A nanobody against a DUF2019 domain protein

A tryptophan sits at the very end of this target's chain, at the edge of a site built from helices and loops. The target is a DUF2019 domain-containing protein from Marmoricola sp. OAE513, and the binder is a 126-residue nanobody. All structures and binding effects here were computed, not measured, and could be mistaken.

Target sequence: MNADVERTLARYRDKAEAHAPLTTDHVRKANRLFKAMHQLAKELRSTEEGRAALLTMLDHPLPGVRMNAAAECLPFAPDAAVPVIEAIEQLGVFESLSAKYTLIGYRNGTLNMDW

Starting nanobody: QVQLVESGGGPVEAGGSLRLSCAASGRLSSNDAIAWFRQAPGKEREFLSVLVWSGDDASIADSVKGRFTMSRDPAKITVYLQMNGLKPEDTAVYYCAAYYLDTGGGSYARLELADWGQGTQVTVSS

Backbone model:
């Protein structure tokens, strides 16, 4: 793996792991992390190596990490991302409602991951 | 601007039922959601359920599915958690929280916290 891609993935992963537990009650910090994660994910998506690196996050043990990574993968790898989001929808966790509405937005064409 | 007050907790015998209420002090819009959490002593806060105010969309944790259900009364701007078949393991402080469900604009759907209630104690005796 390219060293720059490996470094960017590590930064994304560290922020995603910090973000997931904050989403229920630490809105300001969670939103700051969410924005930083998204910029790193857009950077990863810009190259074939970075897209492959981001796909490795789809089996992370935390549902909040899988949810964010899968949403970021929808523009380039929906066949890998959609089943992950569907599984989170069925999991009975806080993220399950976000998973449901994200899939609705993806399927009806209103989701935009290039913000 | 939304303030939440939980009520309906108290002592209950195992196998019994309680209905918790989460009353909102202001108007709720169609994209608002109300969630229930609980926290037992020495444990992390546990997600139980969430209901989107506009309709029937709800998510319920597997650990309580079949025993707990959510409902709402729009006239009272109140969400309920009906708890049946209570066990000593259900002993906890129960909290409601208000969220805005962001489904528009350029990111995937997220729940953004607006407020927490103060909590109501449920104590289930054997």
């Amino acid at each position: 793996m390219n060293a720059d891609v490996e470094r960017t993935l590590a930064r994304y992963r560290d922020k995603a792991e910090a973000h997931a537990p904050l989403t229920t009650d630490h809105v300001r910090k969670a939103n700051r992390l969410f924005k930083a994660m998204h910029q790193l994910a857009k950077e990863l998506r810009s190259t074939e190596e970075g897209r492959a690196a981001l796909l490795t996050m789809l089996d992370h043990p935390l549902p909040g990490v899988r949810m964010n990574a899968a949403a970021e993968c929808l523009p380039f790898a929906p066949d890998a991302a959609v089943p992950v989001i569907e599984a989170i929808e069925q999991l009975g966790v806080f993220e399950s409602l976000s998973a449901k509405y994200t899939l609705i937005g993806y399927r009806n064409g209103t989701l935009n991951m290039d913000w | 601007q939304v303030q939440l007050v939980e009520s309906g907790g108290g002592p209950v015998e195992a196998g019994g039922s309680l209905r918790l209420s989460c009353a909102a002090s202001g108007r709720l819009s169609s994209n608002d959601a109300i969630a229930w959490f609980r926290q037992a002593p020495g444990k992390e806060r546990e997600f139980l359920s969430v209901l989107v105010w506009s309709g029937d969309d709800a998510s319920i944790a597997d650990s309580v599915k079949g025993r707990f259900t959510m409902s709402r009364d729009p006239a009272k701007i109140t969400v309920y958690l009906q708890m049946n078949g209570l066990k000593p393991e259900d002993t906890a402080v129960y909290y409601c929280a208000a969220y805005y469900l962001d489904t528009g604009g350029g990111s995937y759907a997220r729940l953004e916290l607006a407020d927490w209630g103060q909590g109501t104690q449920v104590t289930v005796s054997s």

Numbering runs sequentially along each chain, without an antibody scheme. That tryptophan is the target's Trp115, and the nanobody's third binding loop, CDR3, reached it while covering Phe34, Phe94 and Tyr101. CDR2 and the framework supplied further contacts. A script chose the mutations, always in the binder, and each variant was built on and compared with the best design so far.

The first variant was Y99K/Y108Q, in CDR3. The binder's Tyr99 lay against the target's Thr24 and Phe94 and hydrogen-bonded to the Thr24 backbone. Its Tyr108 filled a pocket lined by Phe34, Met67, Asn68, Ala71, Thr102 and Met113, bonding to Asn68. The pair was expected to lower affinity sharply. No reliable complex emerged, perhaps because two well-seated rings went at once.

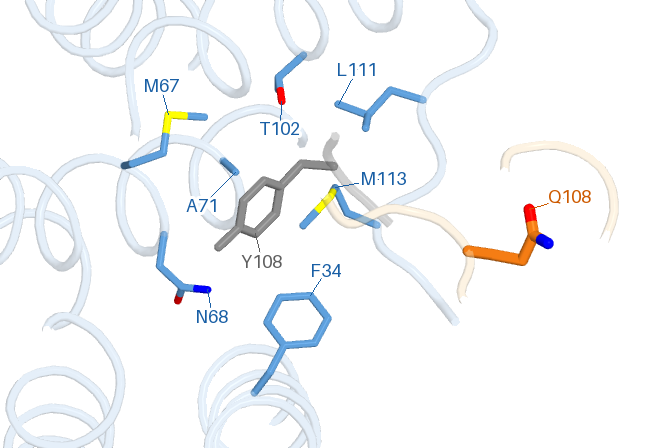
Y108Q laid onto the earlier pose near the target's Phe34, Met67 and Asn68, with the old side chain gray, the new one orange and the target blue. These views use one predicted model apiece and draw its polar contacts as dashes; the text follows the consensus of the predictions, so the two can differ.

Next came S59D/A109V/L111G. Ser59 in CDR2 grazed the target's Gly92, Val93 and Ser96. In CDR3, Ala109 rested on the target's Tyr101, its backbone bonded to Ser98 and Thr102, while Leu111 covered the target's Phe94 and Leu97. Modeling suggested that the binder lost much of its affinity. Its placement became uncertain; stripping away the leucine side chain is one plausible cause among the three.

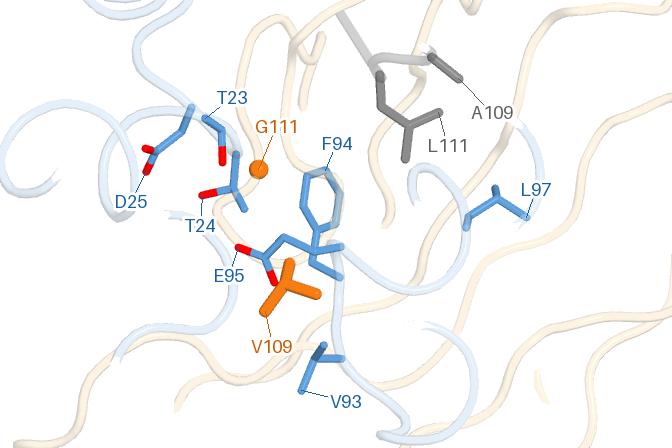
A109V and L111G laid onto the earlier pose, with the target's Val93, Phe94 and Leu97.

L111P changed only that leucine, the one over the target's Phe94 and Leu97. With it, the binder was expected to bind far less tightly. There was no dependable pose to inspect, but proline has less reach and restricts the backbone, and either could spoil this hydrophobic contact.

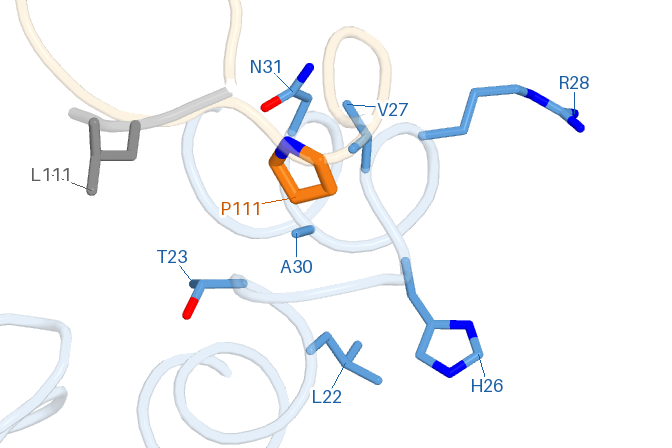
L111P laid onto the earlier pose, with the target's Thr23, Val27 and Asn31.

L113V shortened a CDR3 leucine that touched the target's Asp25 and Val27. It was expected to leave affinity about intact. Valine made no lasting contact, and the binder's Ser107 slipped off the target's Trp115, so these contacts seemed dispensable. The leucine stayed.

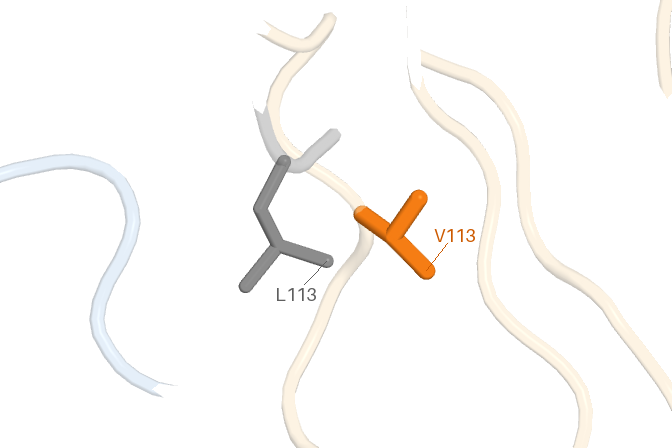
L113V with the old binder laid onto the new pose, and no target residue close enough to draw.

S59R/T103G altered the binder's Ser59, lightly touching the target's Gly92, Val93 and Ser96, and its Thr103, which leaned on the target's Tyr101. Modeling pointed to a large loss of affinity. The complex could not be placed with confidence. Arginine may have crowded the site, or glycine may have loosened CDR3.

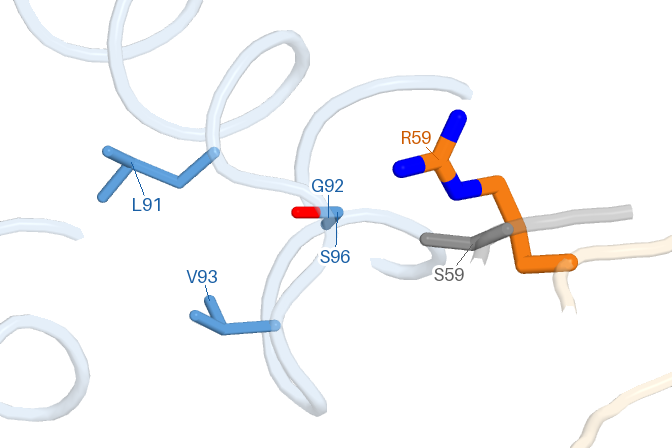
S59R beside the target's Leu91, Gly92, Val93 and Ser96.

L101T replaced another CDR3 residue lying against the target's Tyr101. The binder was predicted to bind much less tightly, again without a trustworthy pose. Threonine is shorter and more polar than leucine, and probably covered the aromatic ring poorly.

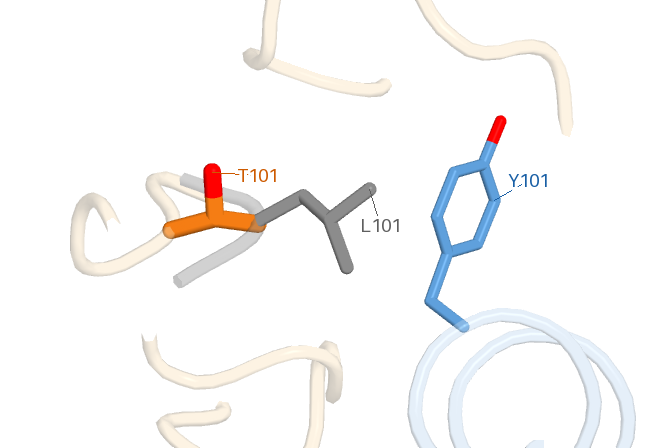
L101T laid onto the earlier pose, next to the target's Tyr101.

G106R/S107Y/Y108D rewrote a stretch of CDR3. The Gly106 backbone bonded to the target's Trp115, Ser107 touched Phe34 and Trp115, and Tyr108 occupied the pocket. These mutations were expected to lower affinity greatly, and no convincing complex formed. Added bulk and a short, negative side chain in a largely hydrophobic pocket were both possible causes.

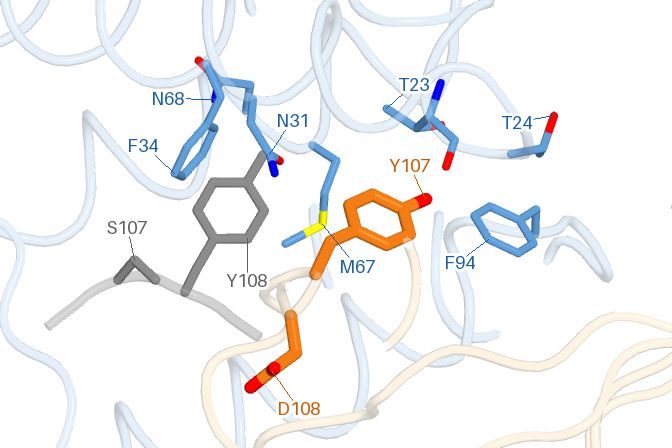
Y108D and S107Y laid onto the earlier pose, with the target's Phe34, Met67 and Asn68.

In G55E/G105N/S107G, neither Gly55 in CDR2 nor Gly105 in CDR3 had a regular contact, while Ser107 lay against the target's Phe34 and Trp115. Modeling suggested that the binder gained affinity, and this became the best design so far. Glu55 hydrogen-bonded to the target's Tyr101, as the binder's Asp57 stopped doing so. Asn105 had no settled partner, and Gly107 only brushed the target's tail. With one bond traded for another, the contacts did not explain the gain.

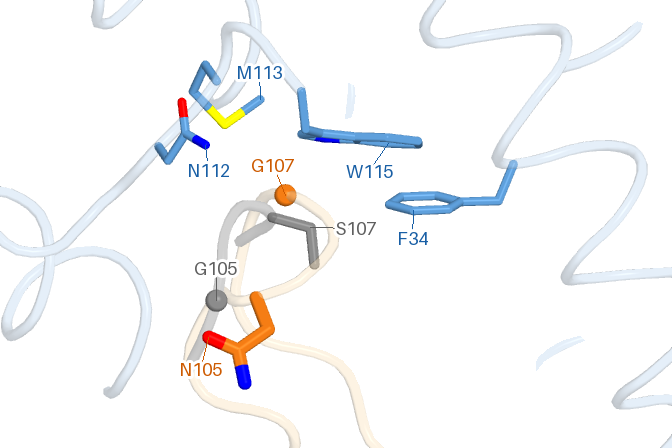
S107G and G105N near the target's Phe34, Asn112, Met113 and Trp115.

R110I removed a CDR3 arginine that hydrogen-bonded to the target's Asn31 and lay against Phe34. The binder was expected to bind less tightly. Isoleucine scarcely reached Asn31 and cannot bond through its side chain, which probably mattered. Nearby, the binder's Asn105 met the target's Trp115, while Gly106 lost its bond there.

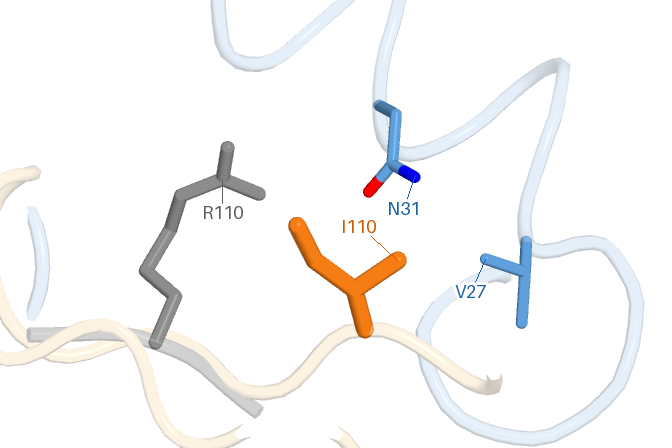
R110I with the old binder laid onto the new pose, beside the target's Val27 and Asn31.

L51F enlarged a CDR2 residue with no consistent target contact. It was expected to leave affinity much as it was. The ring only skimmed the target's Leu97, apparently too little to matter, and was not kept.

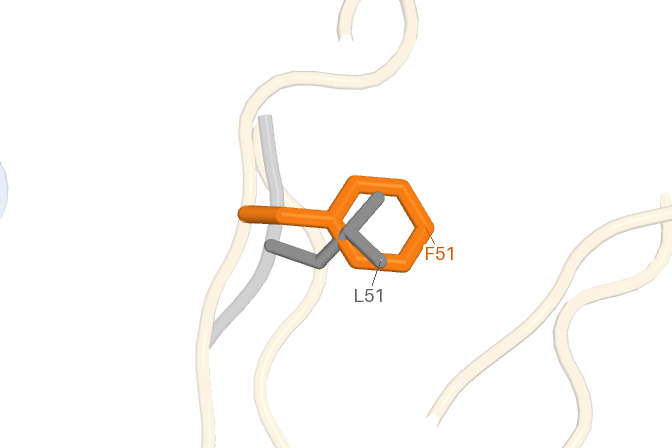
L51F, with no target residue close enough to draw.

L51I/R110F changed that same noncontacting leucine along with the arginine that met the target's Asn31 and Phe34. Modeling suggested that the binder lost affinity. Ile51 stayed clear of the target, and Phe110 turned toward Phe94 and Leu97. The binder's Gly106, Tyr108 and Ala109 each lost a contact, though Asn105 reached the target's Trp115. New hydrophobic contact seemingly could not replace what arginine did.

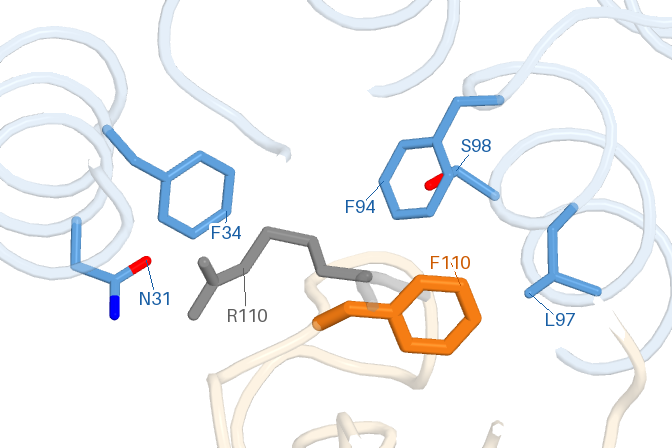
R110F among the target's Asn31, Phe34, Phe94 and Leu97.

V52L/Y108R combined a CDR2 valine touching the target's Leu97 and Tyr101 with the tyrosine in the pocket. With both mutations, the binder was expected to bind more tightly, and both were carried forward. Leu52 kept the valine's partners. Arg108 retained most of the pocket contacts, though not Met113 or the Asn68 bond, and the binder's Ala109 traded its bond to the target's Ser98 for simple contact. Leucine may have fitted more snugly, and arginine's long, flat-ended side chain can stand in for a ring, but neither was tested alone.

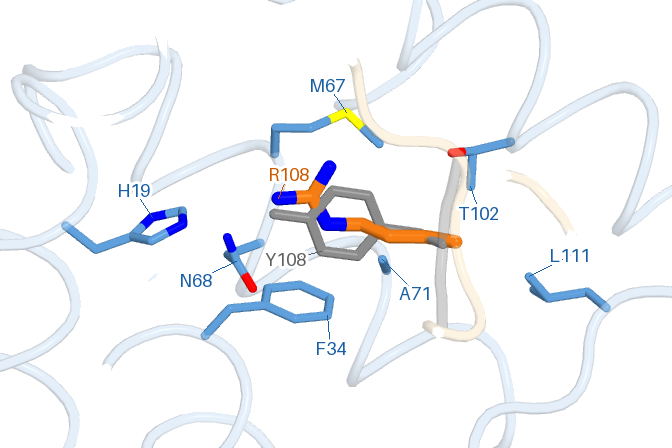
Y108R among the target's Phe34, Met67, Asn68, Ala71 and Thr102.

D32T changed a CDR1 aspartate that made no sustained contact with the target. It was expected to leave affinity essentially unchanged. Threonine also stayed out of the interface, and the aspartate was retained.

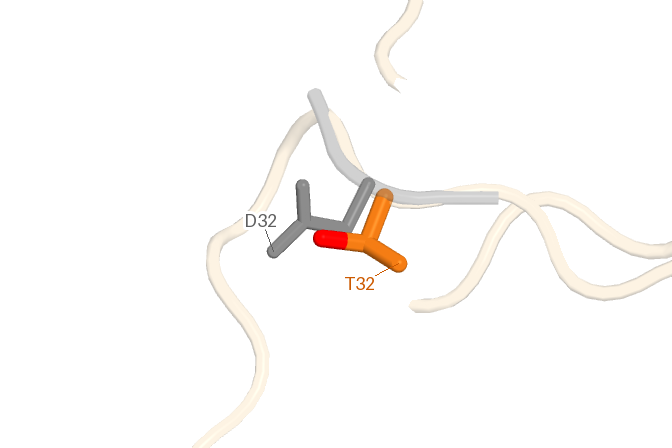
D32T, with no target residue near enough to show.

E112I replaced a CDR3 glutamate that just grazed the target's Val27 and Asn31. Modeling suggested that the binder gained affinity, making this the best design so far. Isoleucine settled against Val27, likely a better match for that nonpolar side chain than a charged group. The binder's Asn105 also came to rest on the target's Phe34 and Trp115, with a backbone bond to the latter, while Arg108 eased away from Asn68 and Thr102.

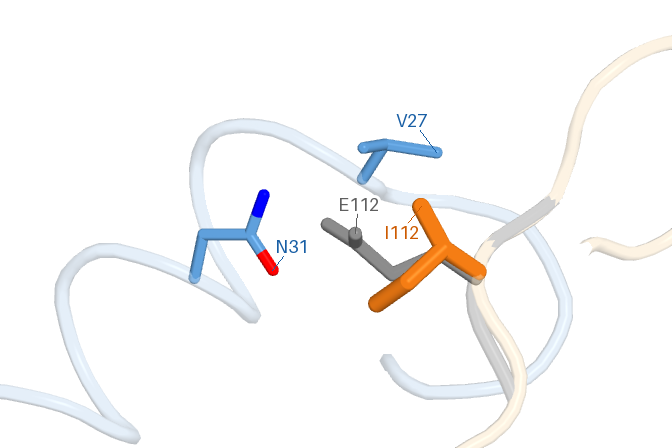
E112I beside the target's Val27 and Asn31.

E55A/N105M changed the binder's Glu55, by then only brushing the target's Tyr101, and its Asn105, on Phe34 and Trp115. The binder was expected to bind about as tightly, so neither was adopted. Ala55 remained marginal, while Met105 kept the asparagine's contacts and added the target's Lys35. The bond to Trp115 used the binder's backbone, which may explain the tolerance.

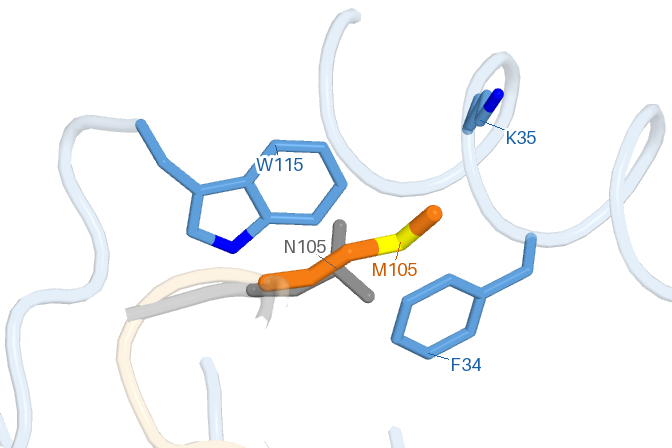
N105M with the target's Phe34, Lys35 and Trp115.

S59G/R108K altered the binder's Ser59, at the fringe of the target's Ser96, and its Arg108, which in this design touched Phe34, Met67, Ala71 and Met113 and hydrogen-bonded to Asn68. The pair was expected to lower affinity. Gly59 made no contact, and Lys108 stayed in the pocket without the Asn68 bond. The binder's Asn105 left the target's Phe34 and Trp115, although Gly106 and Ala109 regained backbone bonds. Positive charge alone may not suffice here, but S59G could share the blame.

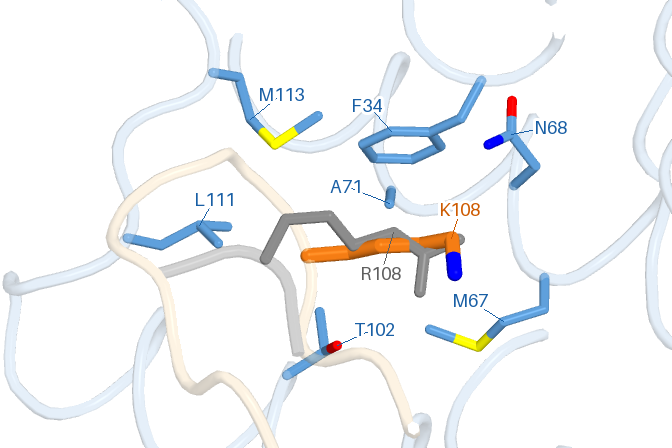
R108K among the target's Phe34, Met67, Asn68, Ala71 and Thr102.

G106A/R110Q changed the binder's Gly106, now bonded backbone to backbone with the target's Asn112, and its Arg110, on Asn31 and Phe34. Modeling suggested a loss of affinity. Ala106 took over Asn105's contacts with the target's Phe34 and Trp115. Gln110 kept Phe34 but missed the Asn31 bond, a loss shared by every replacement of this arginine and so a likely contributor.

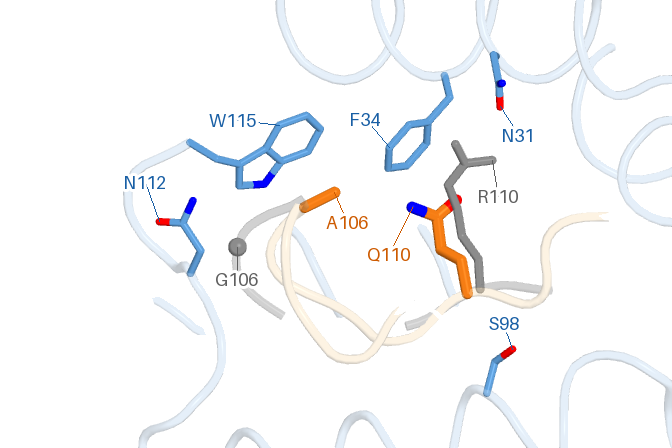
G106A and R110Q with the target's Asn31, Phe34, Asn112 and Trp115.

L101Y/A109V/L111P involved the binder's Leu101, on the target's Tyr101; its Ala109, against Ser98 and Tyr101 and bonded to Thr102; and its Leu111, over Phe94 and Leu97. The binder was expected to bind far less tightly. Its new tyrosine shifted to the target's Leu97, Pro111 held only Phe94, and Asn105 lost its contacts, while Val109 made backbone bonds to Ser98 and Thr102. Proline had been very costly alone and was a likely cause here too.

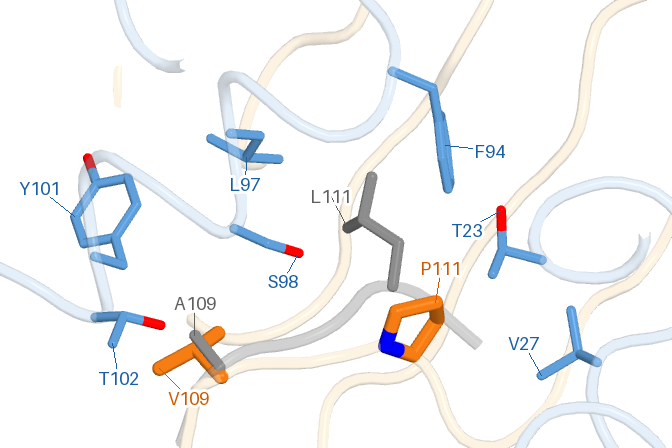
A109V and L111P with the target's Phe94, Leu97, Ser98, Tyr101 and Thr102.

The best design overall was the E112I variant, carrying V52L/G55E/G105N/S107G/Y108R/E112I. It was predicted to bind far better than the starting nanobody, with a confidently modeled interface.

Final nanobody: QVQLVESGGGPVEAGGSLRLSCAASGRLSSNDAIAWFRQAPGKEREFLSVLLWSEDDASIADSVKGRFTMSRDPAKITVYLQMNGLKPEDTAVYYCAAYYLDTGNGGRARLILADWGQGTQVTVSS

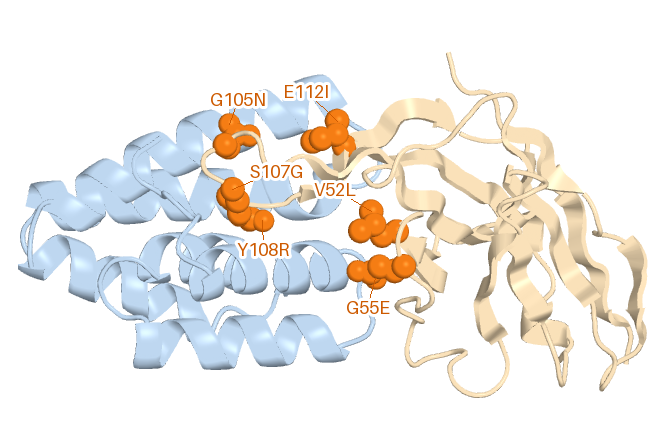
The final complex, with the target pale blue, the binder pale orange and the side chains that differ from the start as orange spheres.

For this target, the predictions favored hydrophobic cover supported by well-placed hydrogen bonds, mostly from CDR3. The clearest preferences, each tested alone, were the binder's Leu111 over the target's Phe94 and Leu97, Leu101 against the target's Tyr101, Arg110 reaching Asn31, and Ile112 against Val27. The pocket by the target's Phe34 and Met67 accepted a large side chain at binder position 108, either tyrosine or, alongside Leu52, arginine.

The binder's Tyr99, Ala109 and the backbone around Asn105 and Gly106 completed the CDR3 surface. Framework residues Phe37 and Phe47 lay on the target's Phe94 and Arg45 formed a salt bridge with Asp25, though these were never varied. Binder positions 32, 51 and 113 tolerated the substitutions tried alone, and 55 and 105 tolerated a joint change.

The predictions argued against proline at binder position 111, threonine at 101 and any replacement at 110 that gave up the bond to the target's Asn31. Glutamine, aspartate or lysine at 108, and changes at 59, also call for caution, although they were only tested together with other mutations.